The target is a DUF4265 domain-containing protein from Micromonosporaceae.

Target sequence: MLWWRTRYHLWTRWKNGSLLDRGDVGDYDKVYFPLESGDGGPSGESMWAEKLDRGLYRLDNNGFFAKVSRGDVVRVRVKWPILEVVEVVDRKRRTVRISFELPWPNRAERQTIREAVEPQDGEIEWAQPNLLTISFPKGKDPYALLEGVLGENARILEVDSTG

Starting minibinder sequence: MTGLDEAYLAFEDYPYTLYENADGSKRLVVNVIPGEDPEDNIYVVLDFDKDDNLLSKRVAGPEEIFD

Folding the sequences together gives this model.
């Protein structure tokens, strides 16, 4: 069980351009965000998080739908078989969520976006070929940083508040 | 234990997203094999009725799900 969790998590982080942390996989669990689905979006999303203390976890992913970013701290409740998030207790970054119409970005276009945002301390994650998240430090203006960066098929769906 | 609960346990090591329709039926989309690029991801899609009984399970690529 633990080796599957380790292997998948490390592989996903490596392929998304994150540095691999090969030694600390026992501290990671999946947490679940219940979401309001009134806008036609999903009603729930799971993501990886590092256990910090009794019921406290630090997120290791940007929320693709949940309004959270990598590095945020959440409180969970065990609701077997899941760890349900009940509160976001510390926010570190803002996440921008971007959808793409067909044709979806190719590898070169995705690399161009990465090269534009990483120097500004942007952290990129592709949820799926048509859904991109980029988190930035709170002091950054995502609209200004992304001006001219995204192609014609992109639409900014939302930007998290500075919480 | 519902069919949805069983799916949560079976896929606890994978990222997933749950969708719920107005009639209470649900779809769980699980990224089971991450690709080198996101268009190469392989998913398992599970559909459930309003009582969380599994109706179907299939392997899919992103163009079959998100288009």
């Amino acid at each position: 069980m633990l080796w599957w969790r380790t292997r998948y998590h490390l592989w996903t982080r490596w392929k998304n351009g994150s540095l691999l942390d090969r030694g600390d996989v026992g501290d990671y669990d999946k947490v679940y965000f219940p979401l309001e689905s009134g806008d036609g979006g999903p009603s729930g999303e799971s993501m990886w998080a590092e256990k910090l203390d009794r019921g406290l976890y630090r997120l290791d992913n940007n929320g693709f739908f949940a309004k959270v970013s990598r590095g945020d701290v959440v409180r969970v409740r065990v609701k077997w078989p899941i760890l349900e998030v009940v509160e976001v207790v510390d926010r570190k970054r803002r996440t921008v969520r971007i959808s793409f119409e067909l044709p979806w970005p190719n590898r070169a276009e995705r690399q161009t976006i990465r090269e534009a945002v990483e120097p500004q301390d942007g952290e990129i994650e592709w949820a799926q070929p048509n859904l991109l998240t980029i988190s930035f430090p709170k002091g950054k203006d995502p609209y200004a940083l992304l001006e001219g960066v995204l192609g014609e098929n992109a639409r900014i769906l939302e930007v998290d508040s500075t919480g | 234990m519902t069919g949805l609960d069983e799916a949560y346990l079976a896929f606890e090591d994978y990222p997933y997203t749950l969708y719920e329709n107005a009639d209470g039926s649900k779809r769980l989309v699980v990224n089971v094999i991450p690709g080198e690029d996101p268009e190469d991801n392989i998913y398992v899609v599970l559909d459930f009725d309003k009582d969380d009984n599994l109706l179907s399970k299939r392997v899919a690529g992103p163009e079959e799900i998100f288009d």

Every structure and binding outcome described here comes from computation, with no experimental measurement behind it.

The first design carries Y16Q, in the binder's first strand. Y16 rests against the target's Y32 and S46, and its backbone hydrogen bonds to S46. The design ranks lower than the starting sequence, and no reliable bound structure emerges. Glutamine can make the same backbone bonds, so the likely loss is the aromatic ring and its packing against Y32.

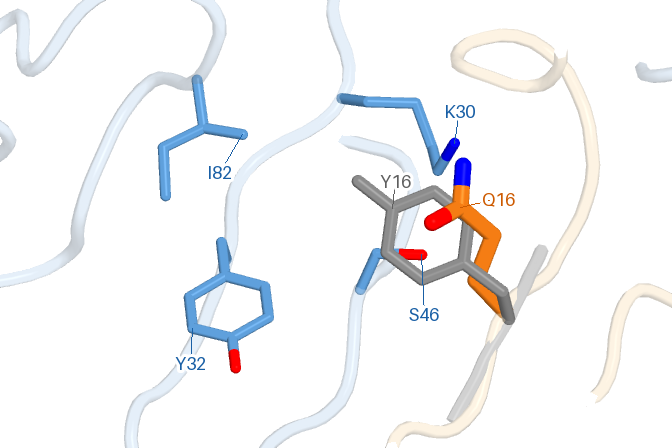
Y16Q overlaid on the starting pose near target K30, Y32, S46 and I82, with the old side chain gray, the new one orange and target residues blue. In every panel, a dashed line is a polar contact in that particular model; only those that persist from model to model count as bonds in the text.

Next, two loop mutations are made together in the starting sequence, N41T and F66Y. N41 only grazes the target's A127, while F66 lies against its Q128. Computed binding goes down, and the binder's placement becomes uncertain. The added hydroxyl may be awkward to accommodate at position 66, or the branched threonine may alter its loop, but the two effects can't be separated.

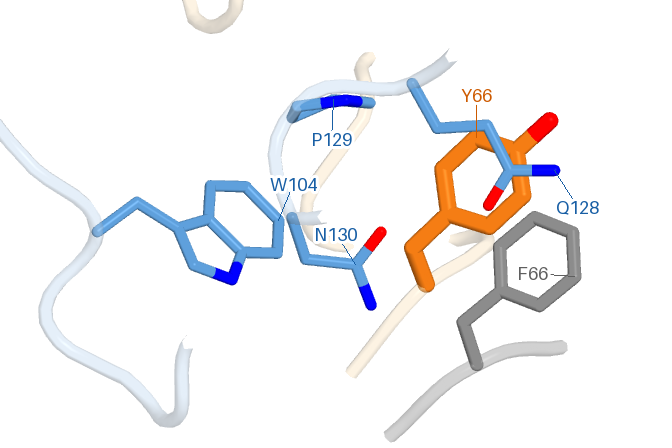
F66Y beside target W104, Q128, P129 and N130.

P38G removes a loop proline that nestles among the target's R110, W126, Q128 and P129. This design is predicted to bind more weakly, with no dependable structure to inspect. Proline offers a compact nonpolar ring and stiffens the backbone, so glycine probably gives up both packing and loop shape.

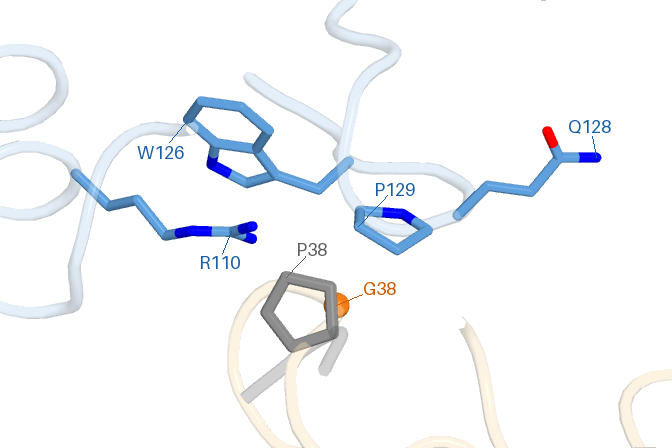
P38G among target R110, W126, Q128 and P129.

L18W and E39S come as a pair. L18, in the first strand, forms backbone hydrogen bonds with the target's S43 and G44. E39, in a loop, makes a salt bridge to target R110 and touches P129. The pair scores below the starting sequence and leaves the binding mode unresolved. Tryptophan could crowd the paired strands, and serine cannot keep the salt bridge, so either might be responsible.

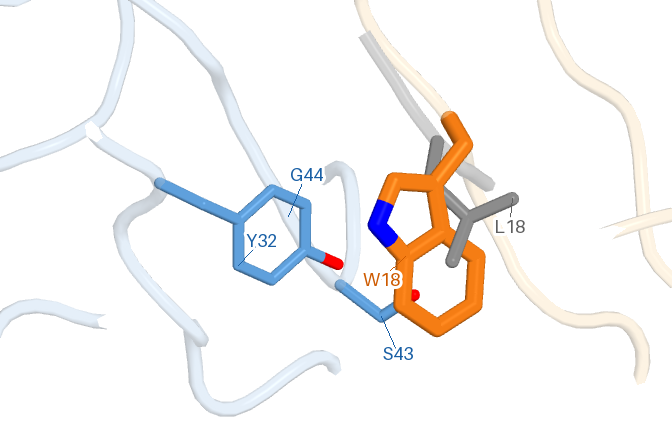
L18W overlaid on the starting pose near target Y32, S43 and G44.

Another design combines D37L with D67E. The loop residue D37 forms salt bridges with the target's R107 and R110, whereas D67, at the binder's C-terminus, just brushes target L102. Together the mutations are predicted to impair binding, and their contacts can't be read reliably. Putting leucine where an acid met the arginines seems the likelier cause, though D67E is not tested alone.

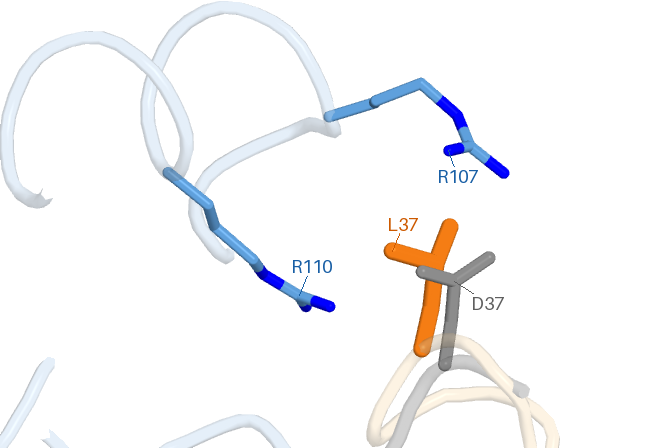
D37L next to target R107 and R110.

P38Y puts a large aromatic side chain where proline meets the target's R110, W126, Q128 and P129. The design ranks lower and has no well-defined pose. With both glycine and tyrosine falling short, the site appears to favor proline's particular size and backbone constraint.

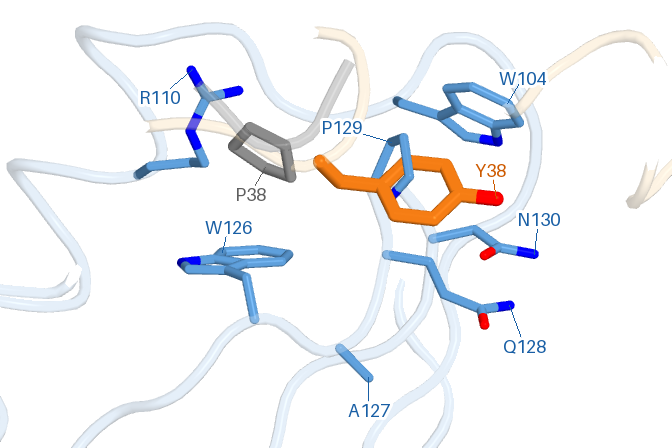
P38Y overlaid on the starting pose, with nearby target residues including R110, W126, Q128 and P129.

In the binder's first helix, F11R replaces a phenylalanine that makes only glancing contact with the target's K30. Computed binding drops, and the modelled complex is uncertain. So faint a contact explains little. Arginine may be unwelcome near a positively charged lysine, or the ring may help support the binder's own fold.

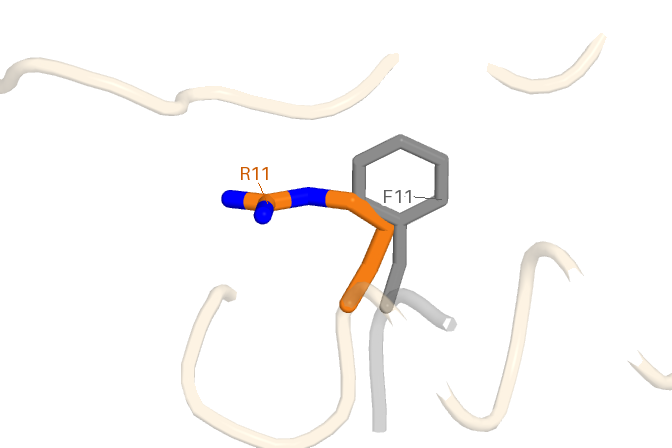
F11R, with no target residue close enough to be drawn.

Y19F takes the hydroxyl off a first-strand tyrosine that lies over the target's G41 and P42. It scores below the starting sequence, without a trustworthy pose. The ring is still available for packing, so the known contacts don't explain the result, although the hydroxyl may have a polar role they don't capture.

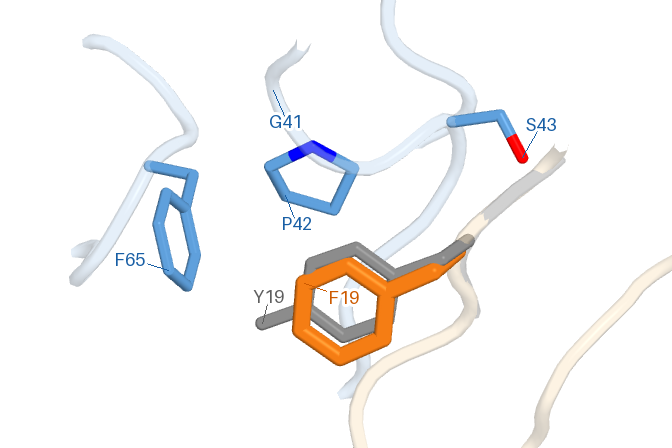
Y19F overlaid on the starting pose near target G41, P42, S43 and F65.

P38G returns, now joined by E39M. Both original residues touch the target's P129 and R110, with E39 supplying a salt bridge to the arginine, and P38 also meets W126 and Q128. The combination is predicted to bind more weakly and cannot be placed with confidence. P38G already does harm alone, and the uncharged methionine does not rescue it.

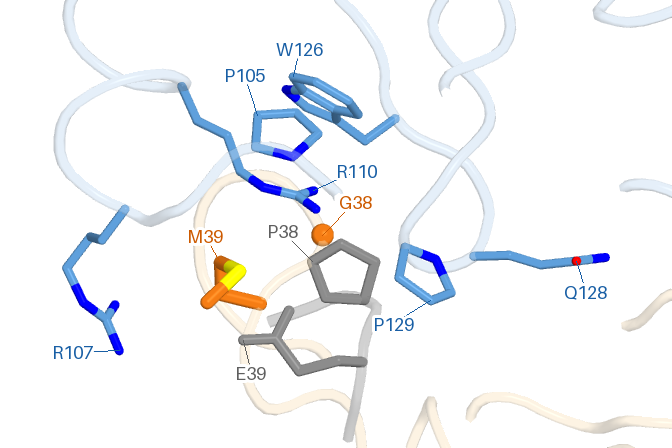
P38G and E39M near target P105, R107, R110, W126, Q128 and P129.

E63L changes a glutamate in the binder's C-terminal loop that leans on the target's W104. The design ranks lower, and its contacts remain unclear. Leucine is often a good partner for tryptophan, so packing offers no obvious explanation. Perhaps the position is exposed enough to prefer a charged tip.

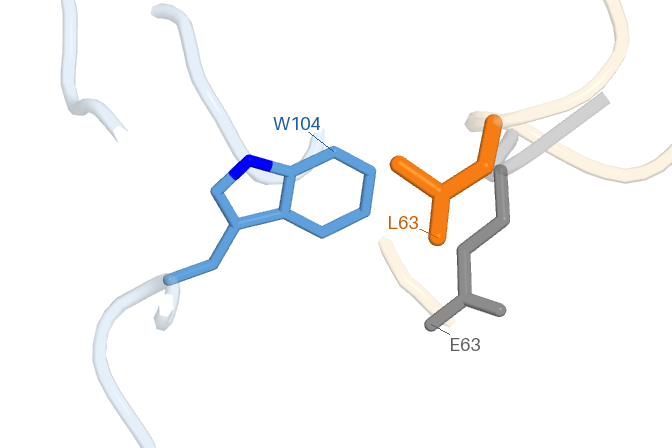
E63L overlaid on the starting pose beside target W104.

Y8F and P34E alter separate parts of the binder. Its helical Y8 sits against the target's P81 and I82, while its loop residue P34 touches the target's own Y8. Computed binding goes down and no convincing pose is found, so the starting sequence remains the parent sequence. Losing proline could loosen the loop and losing the hydroxyl could remove a polar interaction, but neither can be singled out.

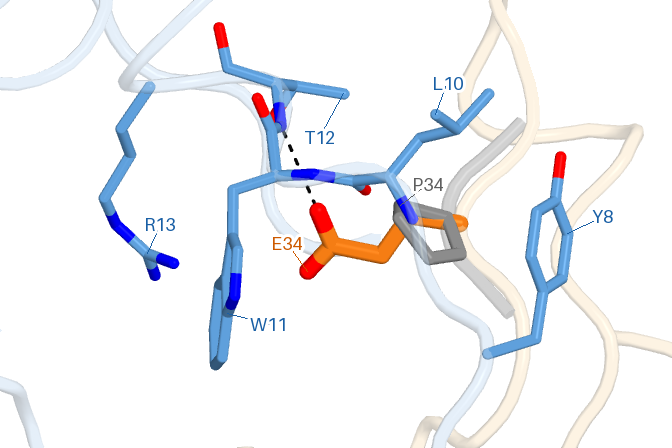
P34E near target Y8, L10, W11, T12 and R13.

E20K and A22K introduce lysines into the first strand and the loop after it. E20 only skims the target's S37 and S43, and A22 has no lasting contact with the target. This design scores far above the parent sequence, and both mutations are carried forward.

K20 now makes backbone hydrogen bonds with the target's G40 and G41, and K22 lies against target D39 in a salt bridge. Elsewhere, binder Y8 gains contact with target Y32 and binder F66 with target W104, while binder T17 loses its packing against target P42. Trading a negative charge for positive ones probably suits this acidic target loop and lets the backbone pairing run farther. The gain belongs to the pair, since neither lysine is tried alone.

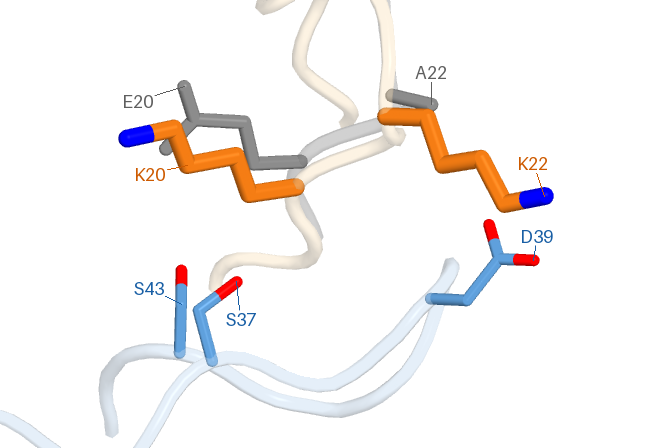
E20K and A22K beside target S37, D39 and S43.

On this new parent sequence, E12T changes a loop residue just after the first helix, linked to the target's K30 by a backbone hydrogen bond. The mutation is predicted to impair binding severely, and the pose is no longer reliable. Threonine branches close to the backbone and may distort that bond. It also removes a negative charge near the target's K30 and R22.

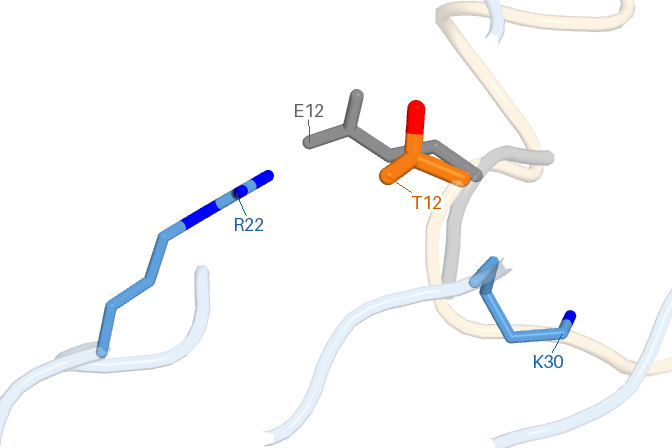
E12T near target R22 and K30.

P15L sits just before the first strand, where the parent sequence's proline makes only light contact with the target's S46. Computed binding goes up, and L15 joins the two lysines in the parent sequence. The leucine packs against the target's K30, S46, M47 and W48, although binder L18 loses its packing with target G44, as does binder P34 with target W11. The longer nonpolar side chain seems to cover a surface that proline could not reach.

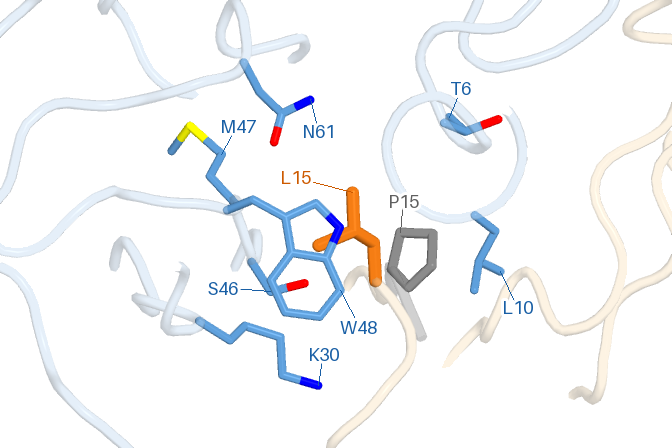
P15L with surrounding target residues including K30, S46, M47 and W48.

N31K places a lysine in the binder's second strand, at a position with no persistent target contact. The design ranks far lower than the parent sequence, yields no credible pose and is dropped. No lost contact accounts for this. The lysine might be repelled by the target's nearby R7, or it might disturb the binder's own sheet.

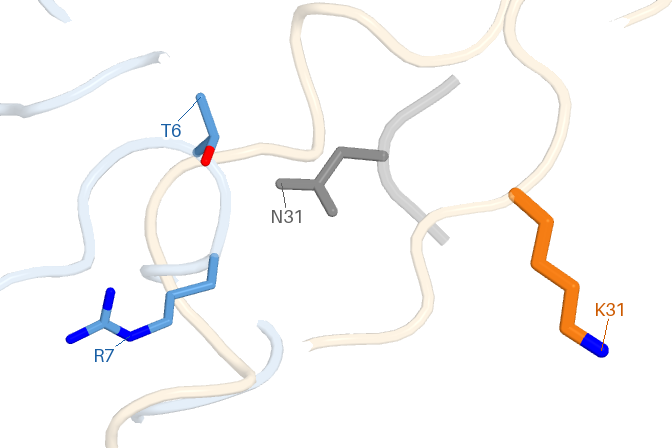
N31K overlaid on the parent sequence's pose near target T6 and R7.

D52L swaps an acid for a nonpolar residue at a binder loop position that does not engage the target. The design is predicted to bind more tightly than the parent sequence, and the mutation is kept. L52 makes no stable target contact either, though binder L18 regains its packing against target G44. Any benefit is presumably indirect, perhaps through loop shape or overall charge, and the contacts leave the cause open.

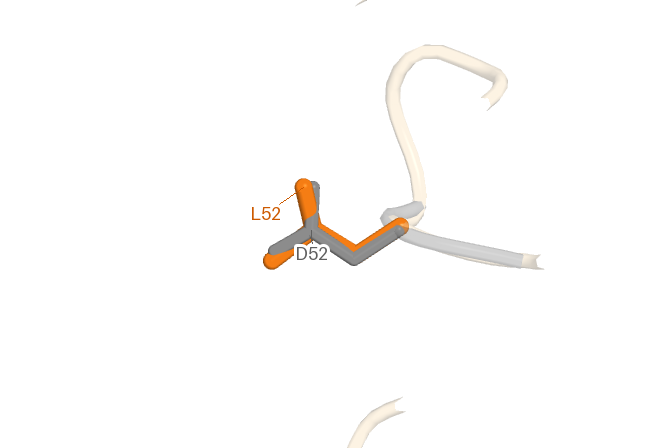
D52L with the previous binder overlaid on the new pose and no target residue close enough to be drawn.

The best design overall carries P15L, E20K, A22K and D52L. It ranks far higher than the starting sequence, and its interface is predicted with confidence.

Final sequence: MTGLDEAYLAFEDYLYTLYKNKDGSKRLVVNVIPGEDPEDNIYVVLDFDKDLNLLSKRVAGPEEIFD

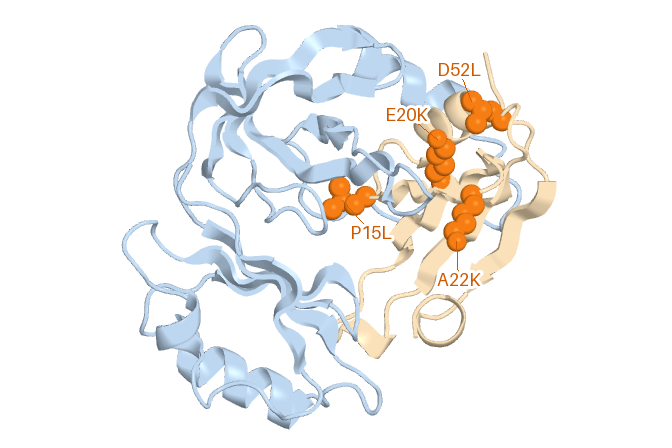
The final complex, with the target pale blue, the binder pale orange and the side chains of P15L, E20K, A22K and D52L as orange spheres.

For this target, the predictions favor a binder strand that pairs backbone to backbone with the stretch from G41 to S46, here through binder Y16, L18 and K20. Tyrosine is preferred over glutamine at binder position 16 and over phenylalanine at 19. At one end of the strand, a nonpolar leucine at 15 reaches the target's M47 and W48. At the other, lysines at 20 and 22 together suit the loop around target D39.

The favored charge depends on the patch. Binder E36, D37 and E39 offer acids to the target's R107 and R110, and in the final model binder E12 and D13 form salt bridges with target R7 and R22, respectively. Packing completes the interface: binder M1, Y8 and L9 cover the target's W80 to I82, and a compact, rigid proline at binder position 38 fits against target W126 and P129.

The predictions argue against glycine or tyrosine at binder position 38, positive charge at 11 or 31, threonine at 12 and leucine at 63. Removing the acids at 37 or 39 also looks unfavorable, though that evidence comes only from paired mutations. Away from the interface, they favor leucine over aspartate at 52, for reasons the contacts do not reveal.